# Side-chain substitutions in an antibody Fv against an Ig-like domain

The target is an Ig-like domain-containing protein from Archelosauria, possibly one domain of a longer chain. The site is mostly loops, edged by short stretches of strand.

Target sequence: MWMLPLWLWILFPGCVAVTGPRMVTGPEGGSVSVTCSYNWGYEMNGKFWCRKRSSVRCSDGFIIRTSGSEAKVQKGRFSIQDNHSLRVFTATMKNLTETDAGTYHCGVVINSWSDPRHAVEVIVSPAPRTATSTSCSWSA

Starting Fv: VH: QVQLVESGGGLVKPGGSLRLSCVSSGFIVSKSKMSWVRQAPGGGLEWVANIYGDDSPDYYVDSVKGRFTSSRDNTKNSLFLQLNSLRAEDTGIYYCTRVQGGDINWGQGTLVTVSS VL: DVVLTQSPLSLPVILGQPASISCRSSQSLVNNFGENDLNWFQQRPGQSPRRLIYKASNRDSGVPERFSGSGSGTDFTLEISRVEAEDVGIYYCMQTVGVLPTFGQGTKVEIK

Computed backbone of the complex, before any changes:
């Protein structure tokens, strides 16, 4: 004797409202952009980017968020912008450091409960080798 | 409760103009995706315009682009549609709609008749 | 543009019997989530349209269980398992893949 199959409970998930890449990579000192999609009807909701604490929480609130409009929001080295016609938003992190590596959320702001979100792993690769002095090595 | 009430329809000759109103309650117009949808006499439905928040550009179906423009009065929680250079094919019932998250709400519609 | 073609356009039905409406899309309605961006609306005489089904198969809040949606990709079906008198009206499919939704032509359901 067992309870109803768990898949019946899964047929009533909170609506999946956001999806995006599982992983992105950017070089140290460079930048990375993450583009996430949302379902029809969520155009006027704010969109957010945050560092993951748990599957349902950000570690220190939202790093950056839109107001629900398409106006680009810039906060230091972070930016985020929505595109209503394509139903995507893009979060950008500039001047990457090794401590930026980790798991983040892109998501849609809905008040009261858990905001729908998608987990994105950000990898910071070693900085591209810039040209060293090629003509002569006369310092150091 | 969410309510949308359209008004401003009427009989007009080709080339004429009308201004439609949508007075709303139970939600904030400036924070909602608002739309106009029209229904031709034969029953066909057409999504005419998406009206976004204050900084976002509005989007119109090609057949009305340049002739219809939207505006709103946030203090009265109202949306307007200015219909210019009307043609016979613009005849129909015009619905104001709200789409927010998983919800869609319709007004009762206002009739626009373009006839000589 | 995404064109939706409904069949039939006129559907006389007998009370208590099943009814079925087809909607065919000129292109796939599968979105980035693997879901079908296809909705069904009912418009009763003298009323505004009311959504019955979203994402091809999910009933909207308050919609009777006799309504069900099925299909994927380009071919979709709305079924009424036992037609009731209040089911008279026009039924539309609608896609939400693009910037502006588009509708099928409508199917008029009437008793007899």
């Amino acid at each position: 004797m067992w309870m109803l199959p768990l898949w019946l409970w899964i047929l009533f998930p909170g609506c999946v409202a956001v999806t995006g890449p599982r992983m992105v990579t950017g070089p140290e000192g460079g930048s990375v952009s993450v583009t996430c999609s949302y379902n029809w009807g969520y155009e006027m909701n704010g969109k957010f980017w945050c560092r993951k604490r748990s599957s349902v929480r950000c570690s220190d609130g939202f790093i950056i968020r839109t107001s629900g409009s398409e106006a680009k929001v810039q906060k230091g080295r972070f930016s985020i912008q929505d595109n209503h016609s394509l139903r995507v938003f893009t979060a950008t992190m500039k001047n990457l450091t090794e401590t930026d590596a980790g798991t983040y959320h892109c998501g849609v702001v809905i008040n009261s409960w858990s905001d729908p979100r998608h987990a994105v792993e950000v990898i910071v690769s070693p900085a591209p080798r810039t040209a060293t002095s090629t003509s002569c090595s006369w310092s150091a | 409760q969410v309510q949308l009430v359209e008004s401003g329809g009427g009989l007009v000759k080709p080339g004429g103009s009308l201004r439609l109103s949508c007075v709303s309650s139970g939600f904030i117009v400036s924070k909602s995706k608002m739309s106009w949808v029209r229904q031709a006499p034969g029953g066909g439905l057409e999504w005419v315009a998406n009206i976004y928040g204050d900084d976002s550009p509005d989007y119109y179906v090609d057949s009305v682009k340049g002739r219809f423009t939207s505006s709103r009065d946030n203090t009265k929680n109202s949306l307007f549609l200015q219909l210019n250079s009307l043609r016979a094919e613009d005849t129909g019932i015009y619905y104001c709609t709200r789409v927010q998250g998983g919800d869609i709400n319709w007004g009762q519609g206002t009739l626009v008749t373009v006839s000589s | 543009d995404v064109v939706l073609t409904q069949s039939p356009l006129s559907l006389p039905v007998i009370l208590g019997q099943p009814a079925s409406i087809s909607c065919r899309s000129s292109q796939s309605l599968v979105n980035n989530f693997g879901e079908n961006d296809l909705n069904w609306f009912q418009q009763r005489p003298g009323q505004s349209p009311r959504r019955l089904i979203y994402k091809a198969s999910n009933r909207d809040s308050g919609v009777p269980e006799r309504f069900s949606g099925s299909g994927s990709g380009t071919d979709f079906t709305l079924e009424i398992s036992r037609v009731e008198a209040e089911d008279v009206g026009i039924y539309y499919c609608m896609q939400t893949v693009g910037v502006l939704p588009t509708f099928g032509q409508g199917t008029k359901v009437e008793i007899k």

All structures and binding effects here are computed predictions, not measurements. Numbering is sequential along each chain. Antibody residues carry VH or VL, and unprefixed residues are the target's. Each step is compared with the parent sequence, the best design up to that point.

At the outset, VL faces Val16 to Thr19, Ser37 to Asn39, and Ser85 to Arg87. VH covers Gly41, Glu43 to Asn45, Glu70 and His84. Both chains meet at Trp40.

## The VH side of the site

The first step is VH S56R, in CDR-H2, where the serine hydrogen-bonds to the backbone of Glu70. The predicted loss is large, and the model no longer places the Fv with confidence. Arginine might seem a good partner for a glutamate, but the original bond is to the main chain, and a long side chain probably cannot fit so close.

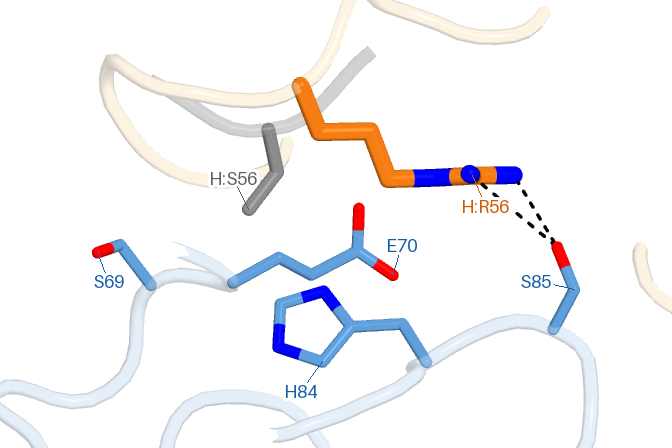
VH S56R near Ser69, Glu70, His84 and Ser85, with the old side chain gray, the new one orange and target residues blue. Each close-up shows one of several predicted models, with close polar atoms joined by dashes; a bond that most other predictions lack is treated as absent in the text.

VH S30R changes a CDR-H1 serine that only grazes Met44. It is predicted to be neutral. The arginine stays just as peripheral, and although VH Asp54 and VH Ser56 now pack against Ser69 and Glu70 respectively, the parent is kept.

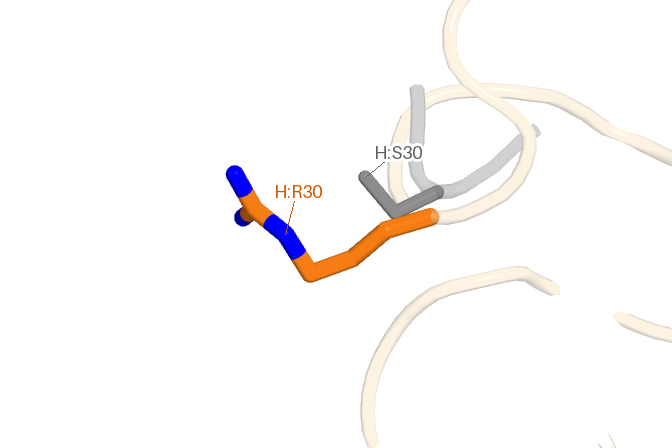
VH S30R, with no target residue near enough to be drawn.

Next door, VH K31M replaces a lysine that also just brushes Met44. Predicted binding is essentially unchanged. Methionine comes no closer, so there is probably little hydrophobic surface for it to bury.

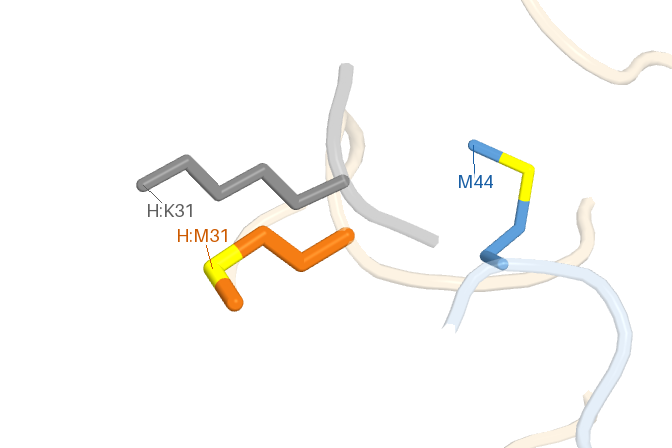
VH K31M beside Met44.

## The VL loops

VL Phe33, in CDR-L1, lies across Val16 to Thr19, Tyr38 and Asn39, and VL F33L trades its ring for a branched aliphatic chain. The substitution is predicted to be beneficial and enters the parent sequence. Leucine gives up Val16 but reaches Ser37, suggesting a better fit with enough length to span the patch. VL Asn32 also packs on Ser37 and VH Asp54 on Ser69, while VH Lys33 now sits near the like charge of Arg87.

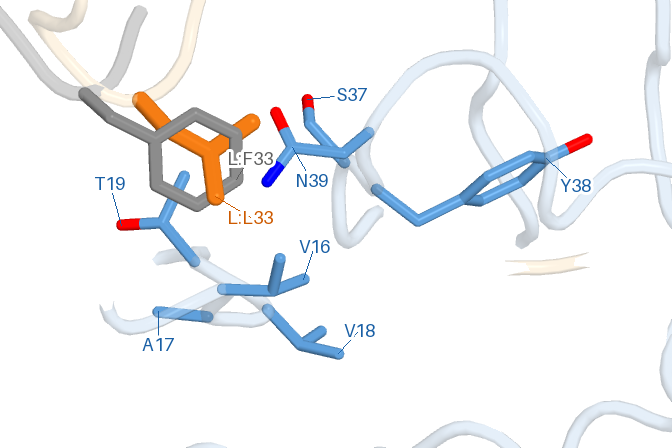
VL F33L with Val16 to Thr19 and Ser37 to Asn39.

VL T96F alters a CDR-L3 threonine that packs against Trp40 and hydrogen-bonds to Arg87 through its backbone. The variant is far less likely to bind, by the model, and has no reliable pose. A phenyl ring plausibly crowds Trp40 and displaces the backbone that holds Arg87.

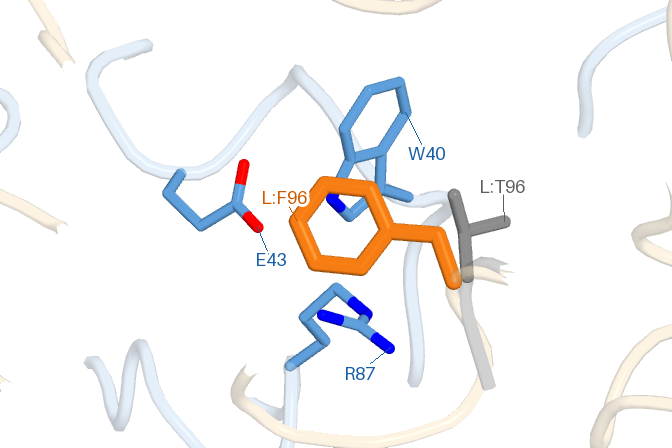
VL T96F laid onto the earlier design's pose, with Trp40, Glu43 and Arg87.

## CDR-H2 and CDR-L1

VH Y52W enlarges an aromatic residue resting on Glu43, Met44 and His84. This design is predicted to bind more weakly. Tryptophan touches the same residues, so the contacts do not explain the loss, though the extra bulk or the missing hydroxyl may matter.

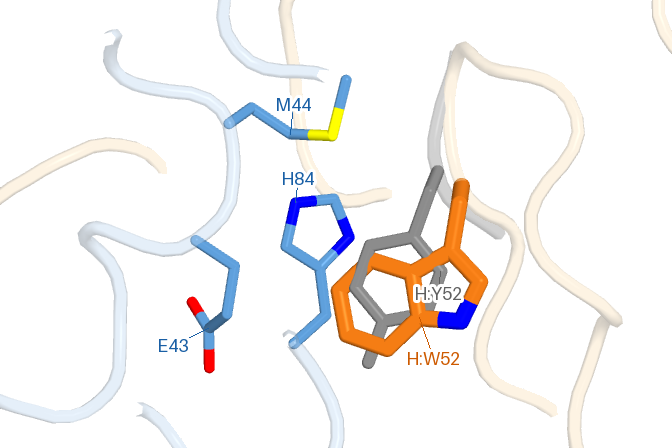
VH Y52W against Glu43, Met44 and His84.

VH P57V removes a proline at the fringe of Glu70. The model finds no real difference. Valine's contact is equally faint, and neither nonpolar side chain has much to offer a carboxylate.

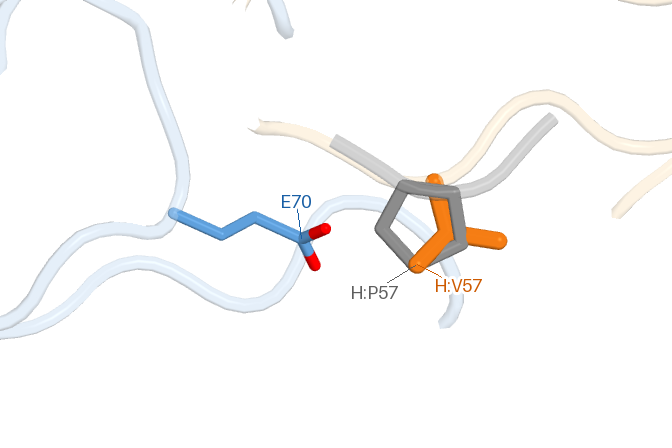
VH P57V beside Glu70.

The next step pairs VH P57N, at that same proline, with VL E35Q, at a CDR-L1 glutamate that hydrogen-bonds to Asn39. Together they give a predicted gain, and both are carried forward. VH Asn57 packs against Glu70 and hydrogen-bonds to it, while VL Gln35 bonds to the backbone of Val16. VH Asp54 loses its contact with Ser69. Both amides can donate hydrogen bonds, which proline and ionized glutamate side chains cannot. That may explain the gain, but neither substitution is tested alone.

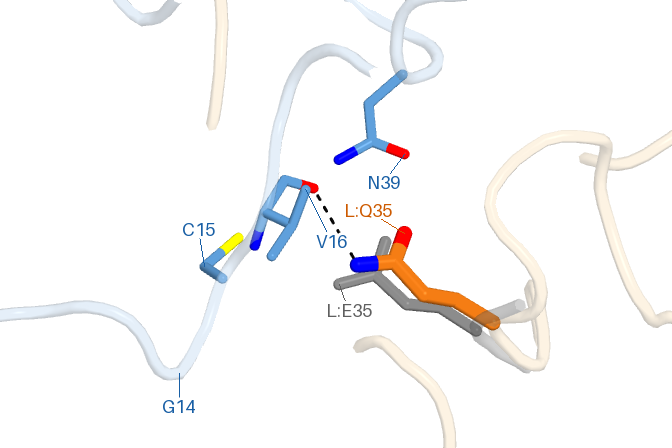
VL E35Q with Gly14, Cys15, Val16 and Asn39.

## CDR-H3 and CDR-L3

VH G101D and VH I104Y arrive together in CDR-H3. The glycine makes a main-chain hydrogen bond with Gly41, and the isoleucine lightly touches Trp40. The pair is predicted to be strongly deleterious, leaving no dependable model of the complex. A carboxylate near the target backbone or a bulky ring beside Trp40 could be responsible, and the two cannot be separated here.

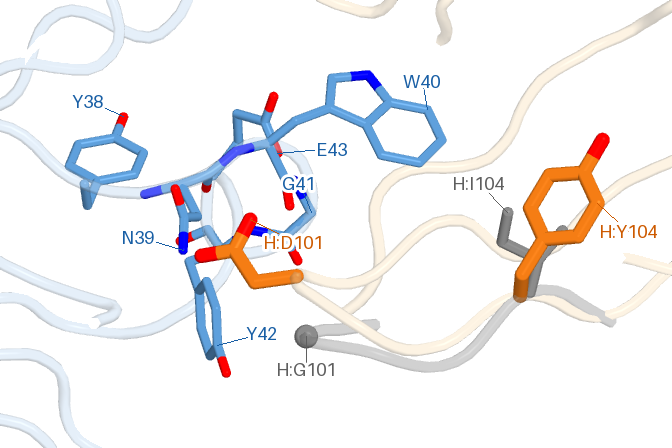
VH G101D and VH I104Y laid onto the earlier design's pose, with Tyr38 to Glu43.

In CDR-L3, VL V99S puts a small polar residue in place of a valine that packs on Ser85. The result is a predicted loss. Serine still touches Ser85, but VH Asn57 stops packing on Glu70 and VH Gln100 loses its bond to Asn45. Valine's nonpolar bulk may help seat the whole Fv.

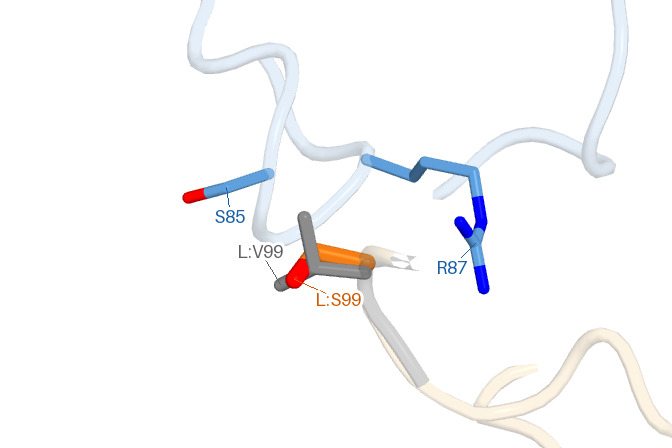
VL V99S near Ser85 and Arg87.

VH G101Q returns to the glycine that pairs with Gly41. The effect is predicted to be neutral, so the glycine stays. Glutamine keeps the main-chain bond and adds packing on Tyr42 and Ile110, while the bond from VH Gln100 to Asn45 disappears. The position can apparently take a side chain, so loss of glycine alone is unlikely to explain the earlier double substitution.

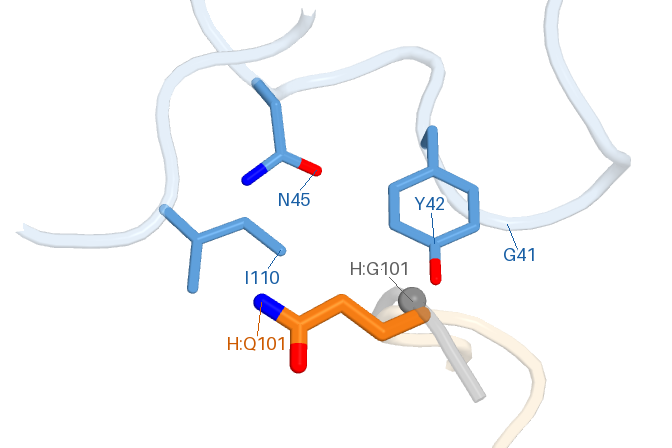
VH G101Q with Gly41, Tyr42, Asn45 and Ile110.

VH Q100S shortens the glutamine that hydrogen-bonds to Asn45 in the parent. By the model, the variant is about as likely to bind. Serine loses that bond and merely skims Gly41, which suggests the bond is worth little, as is common when water can compete.

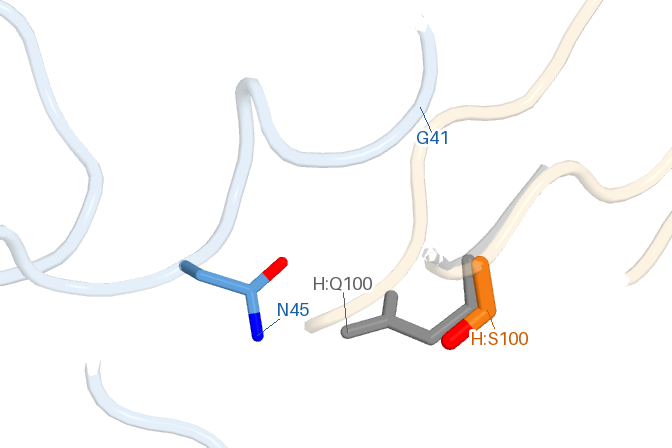
VH Q100S near Gly41 and Asn45.

## The hydrophobic contacts of both chains

VH K31M, at the lysine grazing Met44, is now combined with VH G53V, at a CDR-H2 glycine with no consistent target contact. Weaker binding is predicted. VH Met31 remains marginal, while VH Val53 packs on Met44. Since VH K31M was neutral in an earlier parent, the valine is the likelier cause, perhaps straining a turn that suits glycine.

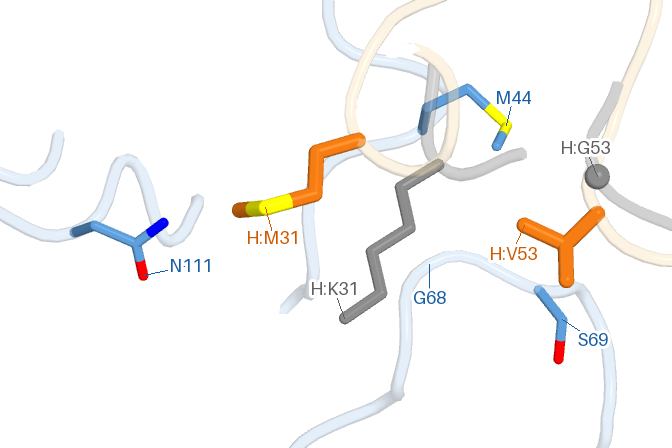
VH G53V and VH K31M with Met44, Gly68, Ser69 and Asn111.

VL L33V trims the leucine that spans Ala17 to Thr19 and Ser37 to Asn39, and in this parent also reaches Val16. The design is predicted to bind much more weakly. Valine retains only Val18 and Thr19. It seems too short to bridge the two segments, as both leucine and phenylalanine do.

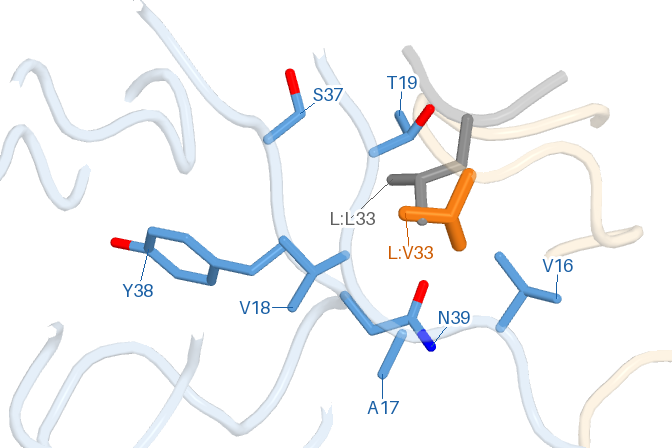
VL L33V with Val16 to Thr19 and Ser37 to Asn39.

VL P101L replaces the CDR-L3 proline that packs against Trp40. This is predicted to be deleterious. Leucine still meets Trp40, but the backbone bond from VL Val97 to Arg87 goes, as does the packing of VH Asn57 on Glu70. The proline ring probably holds the loop in shape.

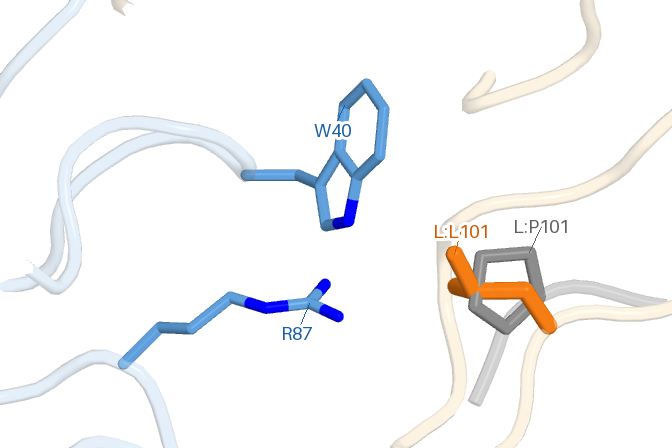
VL P101L with Trp40 and Arg87.

VH K33F exchanges a CDR-H1 lysine that packs on Glu43 and forms a salt bridge with it. The variant is more likely to bind, by the model, and becomes the parent sequence. Phenylalanine packs on Trp40, Gly41, Glu43 and Met44, while VH Gln100 loses its bond to Asn45. Burying this broader surface presumably outweighs the salt bridge, and removing a positive charge near Arg87 may also help.

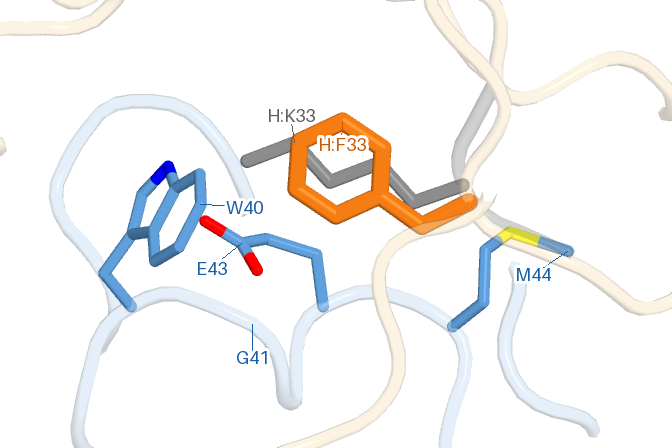
VH K33F against Trp40, Gly41, Glu43 and Met44.

## The resulting complex

The best design carries VH K33F, VH P57N, VL F33L and VL E35Q. Its modelled interface is confident, and it is predicted to be far more likely to bind than the starting Fv.

Final Fv: VH: QVQLVESGGGLVKPGGSLRLSCVSSGFIVSKSFMSWVRQAPGGGLEWVANIYGDDSNDYYVDSVKGRFTSSRDNTKNSLFLQLNSLRAEDTGIYYCTRVQGGDINWGQGTLVTVSS VL: DVVLTQSPLSLPVILGQPASISCRSSQSLVNNLGQNDLNWFQQRPGQSPRRLIYKASNRDSGVPERFSGSGSGTDFTLEISRVEAEDVGIYYCMQTVGVLPTFGQGTKVEIK

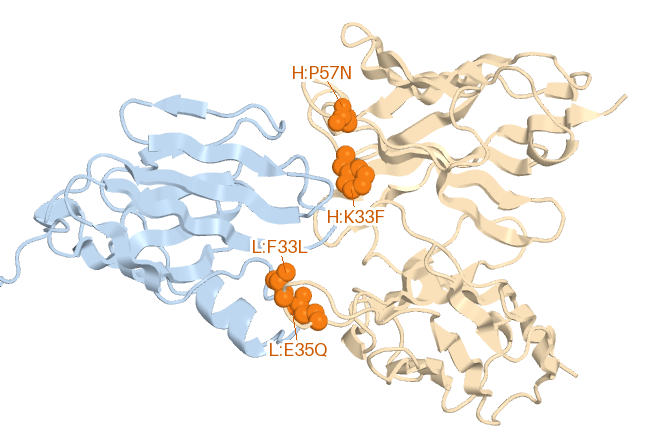
The whole final complex, with the target pale blue, the Fv pale orange and side chains that differ from the start as orange spheres.

## What this target wants from a binder

The predictions favor a close, largely nonpolar enclosure of Trp40, formed by VH Phe33, Trp47, Val99 and Ile104 with VL Thr96 and Pro101. An aromatic ring is preferred to the salt-bridging lysine at VH 33, and tyrosine to tryptophan at VH 52. Leucine best bridges Val16 to Thr19 and the Ser37 strand from VL 33, and valine suits VL 99 against Ser85.

The favored polar contacts often involve main chain: VL 96 to 98 with Arg87, VH 101 with Gly41, and the small VH Ser56 with Glu70. Amides at VH 57 and VL 35 are favored as a pair, with VL Gln35 bonding to both Val16 and Asn39 in the final model.

The predictions argue against bulk at VH 56 or VL 96, shortening VL 33 or VL 99, and replacing VL Pro101 with leucine. They also disfavor combining VH Asp101 with VH Tyr104, and probably valine at VH 53. VH 30, 31 and 100 tolerate the substitutions tried but show no predicted gain.